The target is a RelE/StbE family addiction module toxin from Bacteroidales.

Target sequence: MIRLPFFVYCLPLLQDNKYSSSFPACFFSFVQGFLSVEQIRKIRTYGGYFEAFMETLTEKEQDKIQYGLLLLKTQEKVTKKFVKSIKDGIFELRTEYGGNIYRVFFIFDEGHIVVLFNGFQKKTQKTPTVEIEKAIKIKEEYYARKQQSISGL

Starting minibinder sequence: MDIEEFLSENFFEIMDEIMDDDDGDFDDSEYEEDLNRFLDRLRKRARESDDSEFRLDIQLNIIKIKLAFKLFLRLIKLAQEAERKRKQ

Here is the predicted structure of the unmutated complex.
């Protein structure tokens, strides 16, 4: 669902480098199509786990994870290249950069909310049991806290 | 097939290709510096907020803008190459 009518008019102007002054206007119109992509899910974090993991990563590694989140936010179906079911309603977001494998555990809450939990670098082919057990405990905390705050929100 | 139709039909395949190419979409143009200044303004707004959802939304918008920039540059290069071939 991308609307690029302005870009079609920009291509002749940009094909010859002598029209490079058109670049900013053409680019901002082009980016508007990306900013207007319909969002079908909300993404939230819980407990600071995701943020702490992201702080261990470089900008390029973070970009790969953010792209996977963009797919979750905008796509009704996300392929197994990016998302896999693990157990007990826990899913993993799958990314790779520079030969290194990164995973982020999350859940779907209320059907359309993605709640991000722990992330880790996968150093073997098998997902570490410790990280799965951590995600299960985080999920239990999340629902316990959510139930305690029902009266206020 | 025109370019708009091609992009509409192949958008996520193209985006996946761009994200998989760790080394392919480099740009030494002056526009990268201008883009980075704009993105730094967004990063500053995120750092000034205590709202974790707002901060995440800013980061997702940053990735959208970076992807748009990479695709935009690739499409310009493809158009320039096609024009050179016609002049041969």
């Amino acid at each position: 669902m991308i609307r690029l009518p302005f870009f079609v008019y920009c291509l002749p102007l940009l094909q010859d480098n002598k029209y490079s002054s058109s670049f900013p206007a053409c680019f901002f119109s082009f980016v508007q199509g990306f900013l207007s992509v319909e969002q079908i899910r909300k993404i939230r974090t819980y407990g600071g786990y995701f943020e702490a993991f992201m702080e261990t990563l470089t900008e390029k590694e973070q970009d790969k994870i953010q792209y996977g989140l963009l797919l979750l936010k905008t796509q009704e179906k996300v392929t197994k290249k990016f998302v896999k079911s693990i157990k007990d309603g826990i899913f993993e977001l799958r990314t790779e950069y520079g030969g290194n494998i990164y995973r982020v555990f999350f859940i779907f809450d209320e059907g359309h909310i993605v709640v991000l939990f722990n992330g880790f670098q996968k150093k073997t082919q098998k997902t570490p049991t410790v990280e799965i057990e951590k995600a299960i405990k985080i999920k239990e905390e999340y629902y316990a806290r959510k139930q305690q705050s029902i009266s206020g929100l | 097939m025109d370019i708009e139709e091609f992009l509409s039909e192949n958008f996520f395949e193209i985006m996946d290709e761009i994200m998989d190419d760790d080394d392919g979409d480099f740009d030494d143009s002056e526009y990268e510096e201008d883009l980075n200044r704009f993105l730094d303004r967004l990063r500053k707004r995120a750092r000034e907020s205590d709202d974790s959802e707002f901060r995440l939304d800013i980061q997702l918008n940053i990735i959208k803008i970076k992807l748009a920039f990479k695709l935009f540059l690739r499409l310009i290069k493809l158009a320039q190459e096609a024009e050179r071939k016609r002049k041969q």

All structures and binding outcomes described here are computed predictions, not measurements.

The first step, S8L+L56E+L60F, brings a steep decline in predicted affinity from the starting design, which remains the parent. In the parent, binder Leu56 rests on target Ile43, Leu60 lies against target Leu69 and Lys73, and Ser8 only grazes the target. The variant cannot be placed reliably. A charge at 56 or a ring at 60 may disrupt this packing, but their effects cannot be separated.

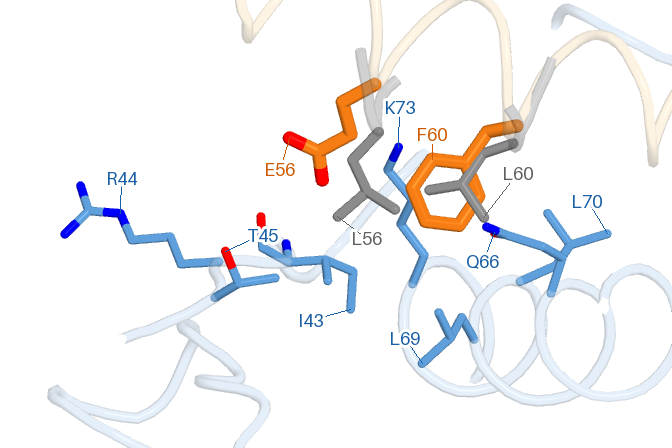
L56E and L60F near target Ile43, Leu69 and Lys73, with old side chains gray, new ones orange and target residues blue. The close-ups each come from a single predicted structure, whose polar contacts are dashed; the description keeps to bonds found in a majority of the models.

What Y31V does is reduce predicted binding. Tyr31, in the binder's second helix, touches target Phe23 and hydrogen-bonds to the backbone of target Ser20. Valine keeps the nonpolar contact but lacks the reach and hydroxyl for the hydrogen bond, a plausible cause of the loss.

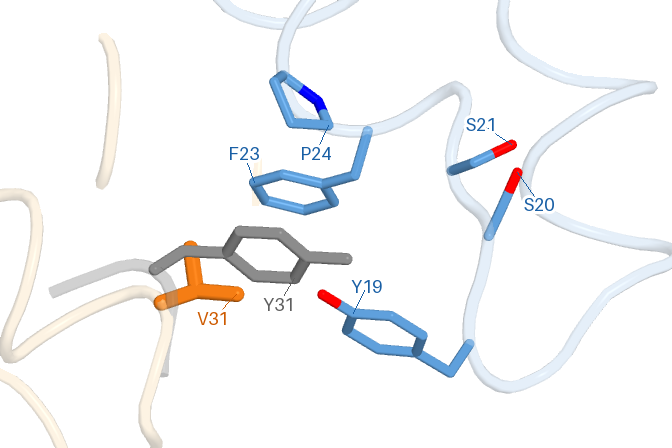
Y31V beside target Tyr19, Ser20 and Phe23.

For F11A+L56G+F72R, the prediction is greatly weakened binding relative to the parent. Binder Phe11 normally meets target Ile2 and Phe34, Leu56 meets target Ile43, and Phe72 nestles among target Phe7, Leu14, Phe23, Cys26, Phe27 and Phe30. No dependable complex emerges for the variant. Arginine would suit that oily pocket poorly, although both truncations also remove hydrophobic surface.

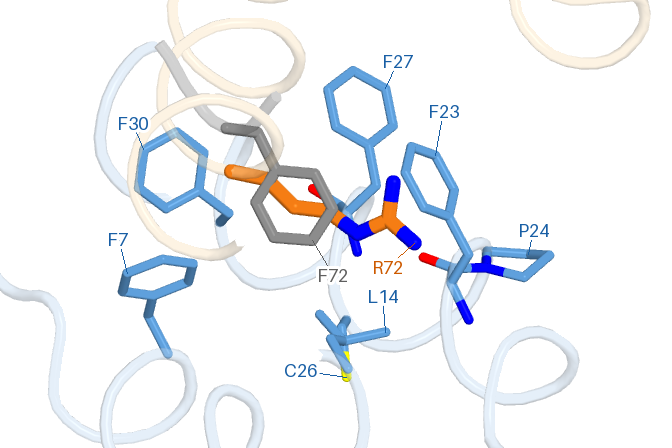
F72R, overlaid on the parent's pose, among target Phe7, Leu14, Phe23, Phe27 and Phe30.

As a result of K64M, predicted affinity is gained, and this variant becomes the parent. Position 64, in the binder's third helix, lies against target Phe34, Leu35 and Leu70 both before and after. Methionine probably fits better because it offers a similarly long, flexible chain without bringing a charge into a nonpolar patch.

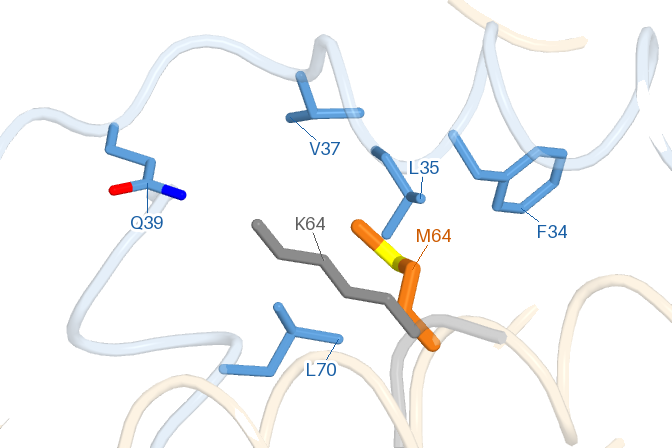
K64M against target Phe34, Leu35 and Leu70.

With E53D in place, modelled binding stays about level, and the mutation is not kept. Binder Glu53 forms a salt bridge with target Lys42 in the parent, whereas aspartate pairs with target Arg44. Either acid seems able to find a partner on this basic strand.

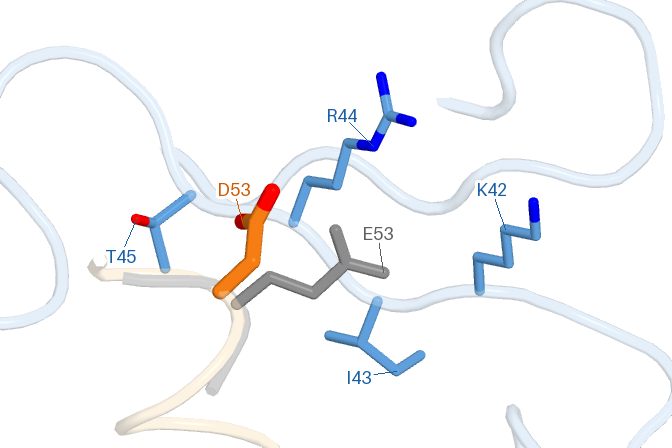
E53D beside target Lys42 and Arg44.

In predicted binding, the D23E+I63M+K66L variant is impaired. Binder loop position 23 has no lasting target contact as either acid, and Met63 keeps isoleucine's contacts with target Asp63 and Gln66 while adding Tyr67. Leu66, however, gives up lysine's salt bridges to target Glu59 and Asp63, and binder Arg43 also loses its bridge to Glu59. Lost charge pairing is the likeliest explanation, though it is not tested alone.

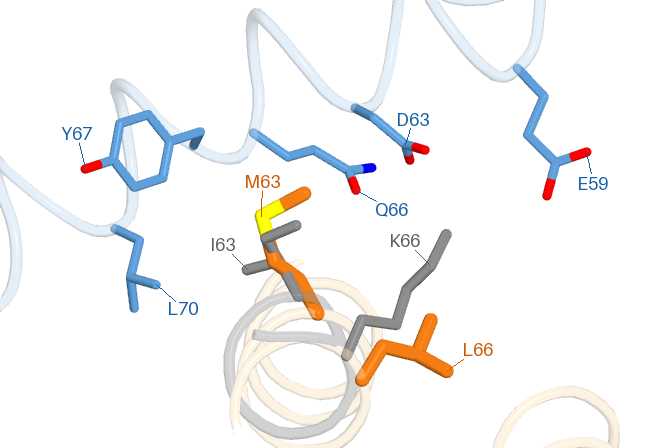
I63M and K66L near target Glu59, Asp63, Gln66 and Tyr67.

The computed affinity of L71V marks a decline from the parent. Both leucine and valine at this third-helix position touch target Phe30 and Phe34, so the partners alone do not explain it. The shorter, β-branched valine may pack less snugly or support the helix less well.

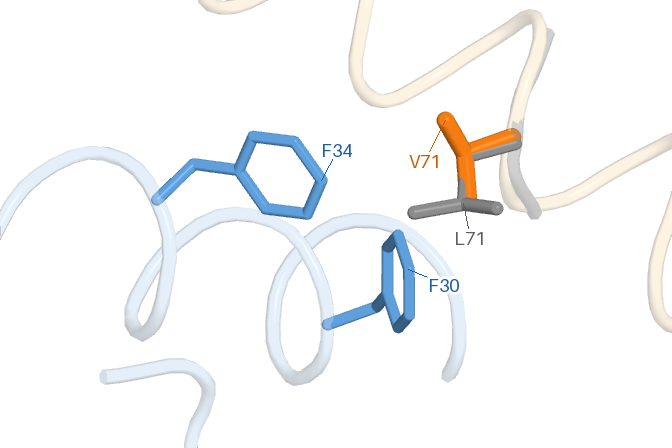
L71V against target Phe30 and Phe34.

The effect of L67M is to reduce expected binding. Binder residue 67 leans on target Tyr67 in either form, and the contacts offer no clear reason for the loss. Even an exchange between similar hydrophobic residues can evidently matter here.

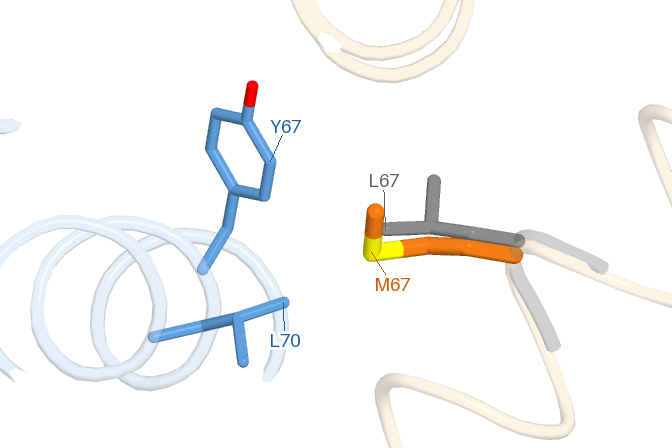
L67M beside target Tyr67 and Leu70.

For E53K, binding is predicted to weaken relative to the parent. The binder's salt bridge to target Lys42 disappears, and the new lysine sits close to the positive charge of target Arg44. Together with the tolerated aspartate, this suggests that charge matters more than length at position 53.

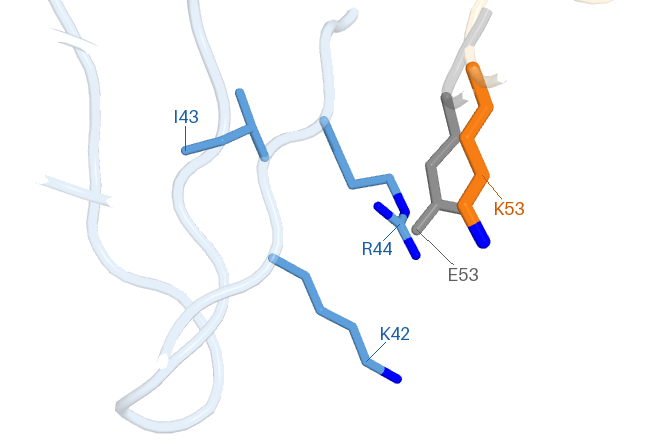
E53K near target Lys42, Ile43 and Arg44.

As a result of F12W, a great deal of predicted affinity is gained, and the mutation joins K64M in the parent. Phe12, in the binder's first helix, touches target Leu71 and Gln75. Tryptophan keeps these partners and extends to target Val37, Leu70 and Thr74. Its larger ring appears to fill a mostly nonpolar site that phenylalanine only partly covers.

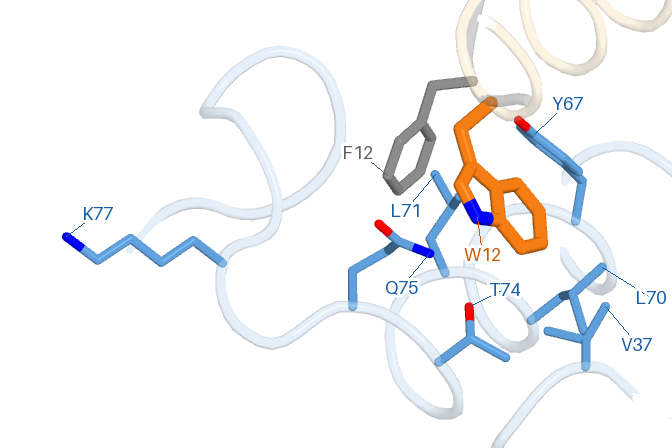
F12W among target Val37, Leu70, Leu71, Thr74 and Gln75.

With W12R+D16F+E30F in place, modelled binding falls sharply. Binder Arg12 replaces tryptophan's broad packing with only a hydrogen bond to target Gln75. Phe16 lies against target Leu71 and Phe82 but cannot reproduce aspartate's hydrogen bonding to target Tyr67, and binder position 30 loses its contact with target Tyr19. The preceding step makes the loss of tryptophan a likely contributor, though all three mutations may share the cost.

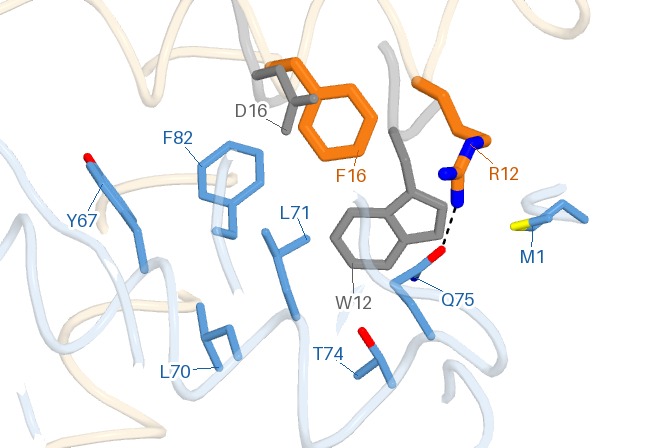
W12R and D16F near target Tyr67, Leu71, Gln75 and Phe82.

In terms of computed binding, the E4D variant is essentially unchanged, and the parent is retained. Binder Glu4 contacts target Leu4 and Phe7 and hydrogen-bonds to the Leu4 backbone, while the shorter aspartate merely brushes this region. These interactions seem to add little, or are offset by a new contact between binder Leu7 and target Leu4.

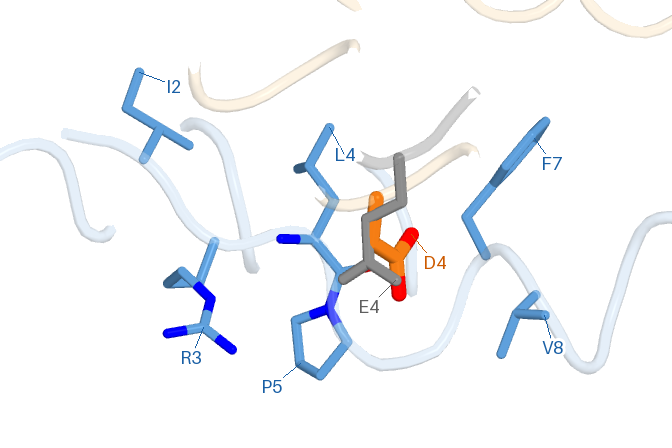
E4D beside target Leu4, Pro5, Phe7 and Val8.

The predicted affinity of F11D shows a large decline from the parent. The ring of binder Phe11 sits against target Ile2 and Phe34, whereas aspartate finds no stable partner. Neighbouring Trp12 also loses its hold on target Leu70 and Thr74, suggesting that Phe11 both supplies hydrophobic contact and helps seat the first helix.

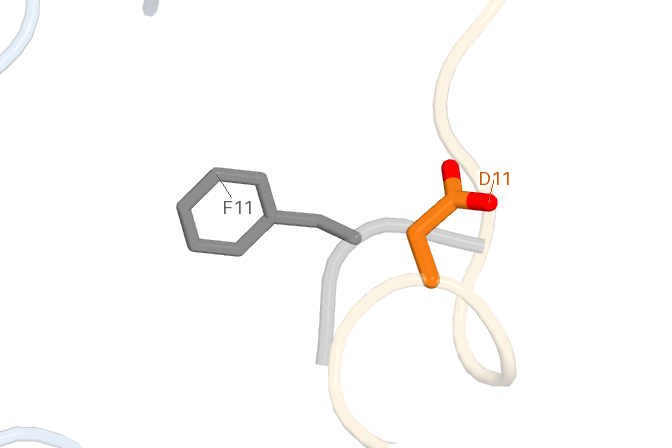
F11D, with the parent binder overlaid on the variant's pose.

What E4N+L73N+A79R does is lower expected binding. In the parent, binder Glu4 engages target Leu4 and Phe7, Leu73 meets target Phe23, and Ala79 meets target Leu11. None of the replacements keeps a consistent contact. Because position 4 tolerates the loss of most of its contacts in E4D, the polar substitutions at 73 and 79 are the likelier causes.

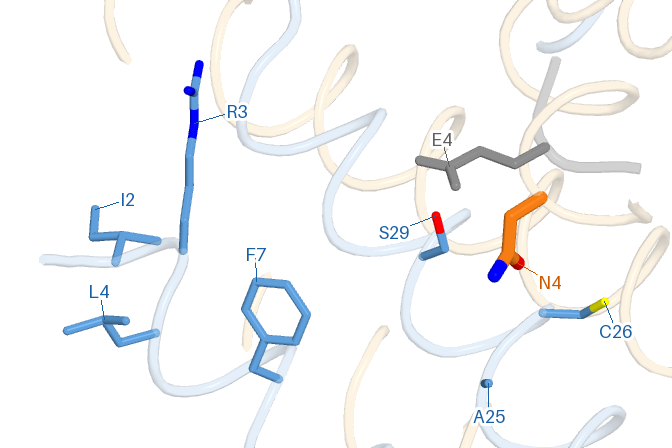
E4N near target Arg3, Leu4 and Phe7.

For M15F+D20E+L60I, the prediction is improved binding relative to the parent, and all three mutations are carried forward. Binder Phe15 keeps methionine's partners, target Phe34 and Tyr67, but now offers them an aromatic ring. Glu20 preserves the salt bridge to target Lys81, and Ile60 adds target Ile43 to leucine's contacts with Leu69, Leu70 and Lys73. Closer hydrophobic packing is a reasonable explanation, but no single mutation can be credited.

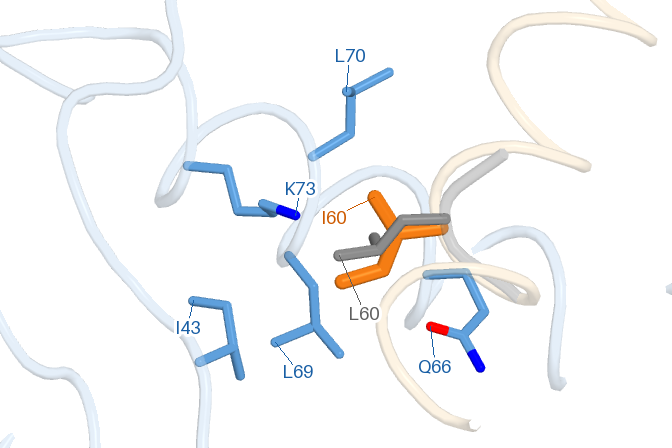
L60I among target Ile43, Leu69, Leu70 and Lys73.

As a result of S8N, predicted affinity is neither appreciably gained nor lost, so serine stays. Both residues touch target Met1 and hydrogen-bond to the backbone of target Ile2. Asparagine also packs against Ile2, with no evident benefit.

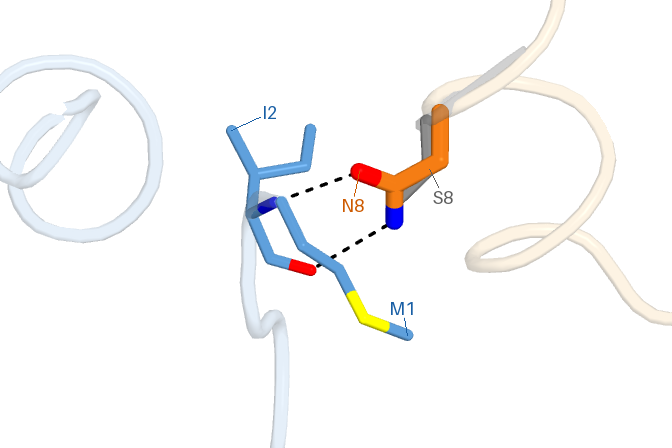
S8N beside target Met1 and Ile2.

The best design overall carries F12W+M15F+D20E+L60I+K64M and is predicted to bind far better than the starting design.

Final sequence: MDIEEFLSENFWEIFDEIMEDDDGDFDDSEYEEDLNRFLDRLRKRARESDDSEFRLDIQINIIMIKLAFKLFLRLIKLAQEAERKRKQ

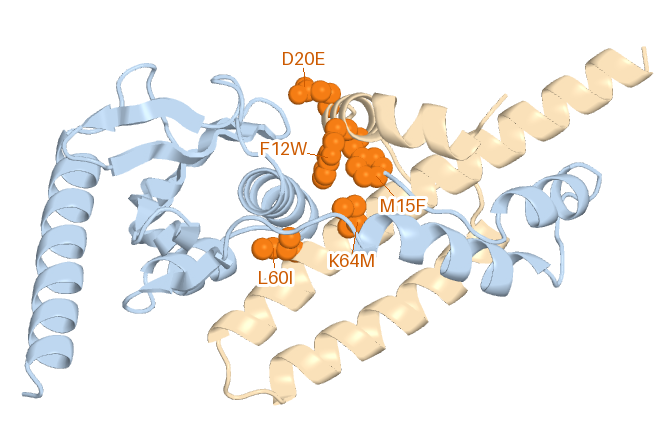
The final complex, with the target pale blue, the binder pale orange and the side chains that differ from the start as orange spheres.

The predictions favor a binder that covers this target's hydrophobic helices with well-fitted nonpolar side chains. On the binder's first helix, that means phenylalanine at 11, against target Ile2 and Phe34, and tryptophan at 12, against target Leu70, Leu71 and Thr74. On the third helix, it means methionine at 64 and leucine at 67 and 71. Binder Phe15 and Ile60, Phe72 in the target's phenylalanine-rich pocket, and Leu73 and Ala79 fit the same pattern, although their support comes only from combined mutations.

Around this core, the predictions favor complementary polar groups: an acid at binder position 53 for target Lys42 or Arg44, tyrosine rather than valine at 31, and probably Lys66 for target Glu59 and Asp63, Asp16 for target Tyr67 and an acid at 20 for target Lys81. Binder positions 4 and 8 tolerate conservative changes. The predictions argue against putting charges into the hydrophobic face, shrinking its side chains, or facing the target's basic strand with a positive residue.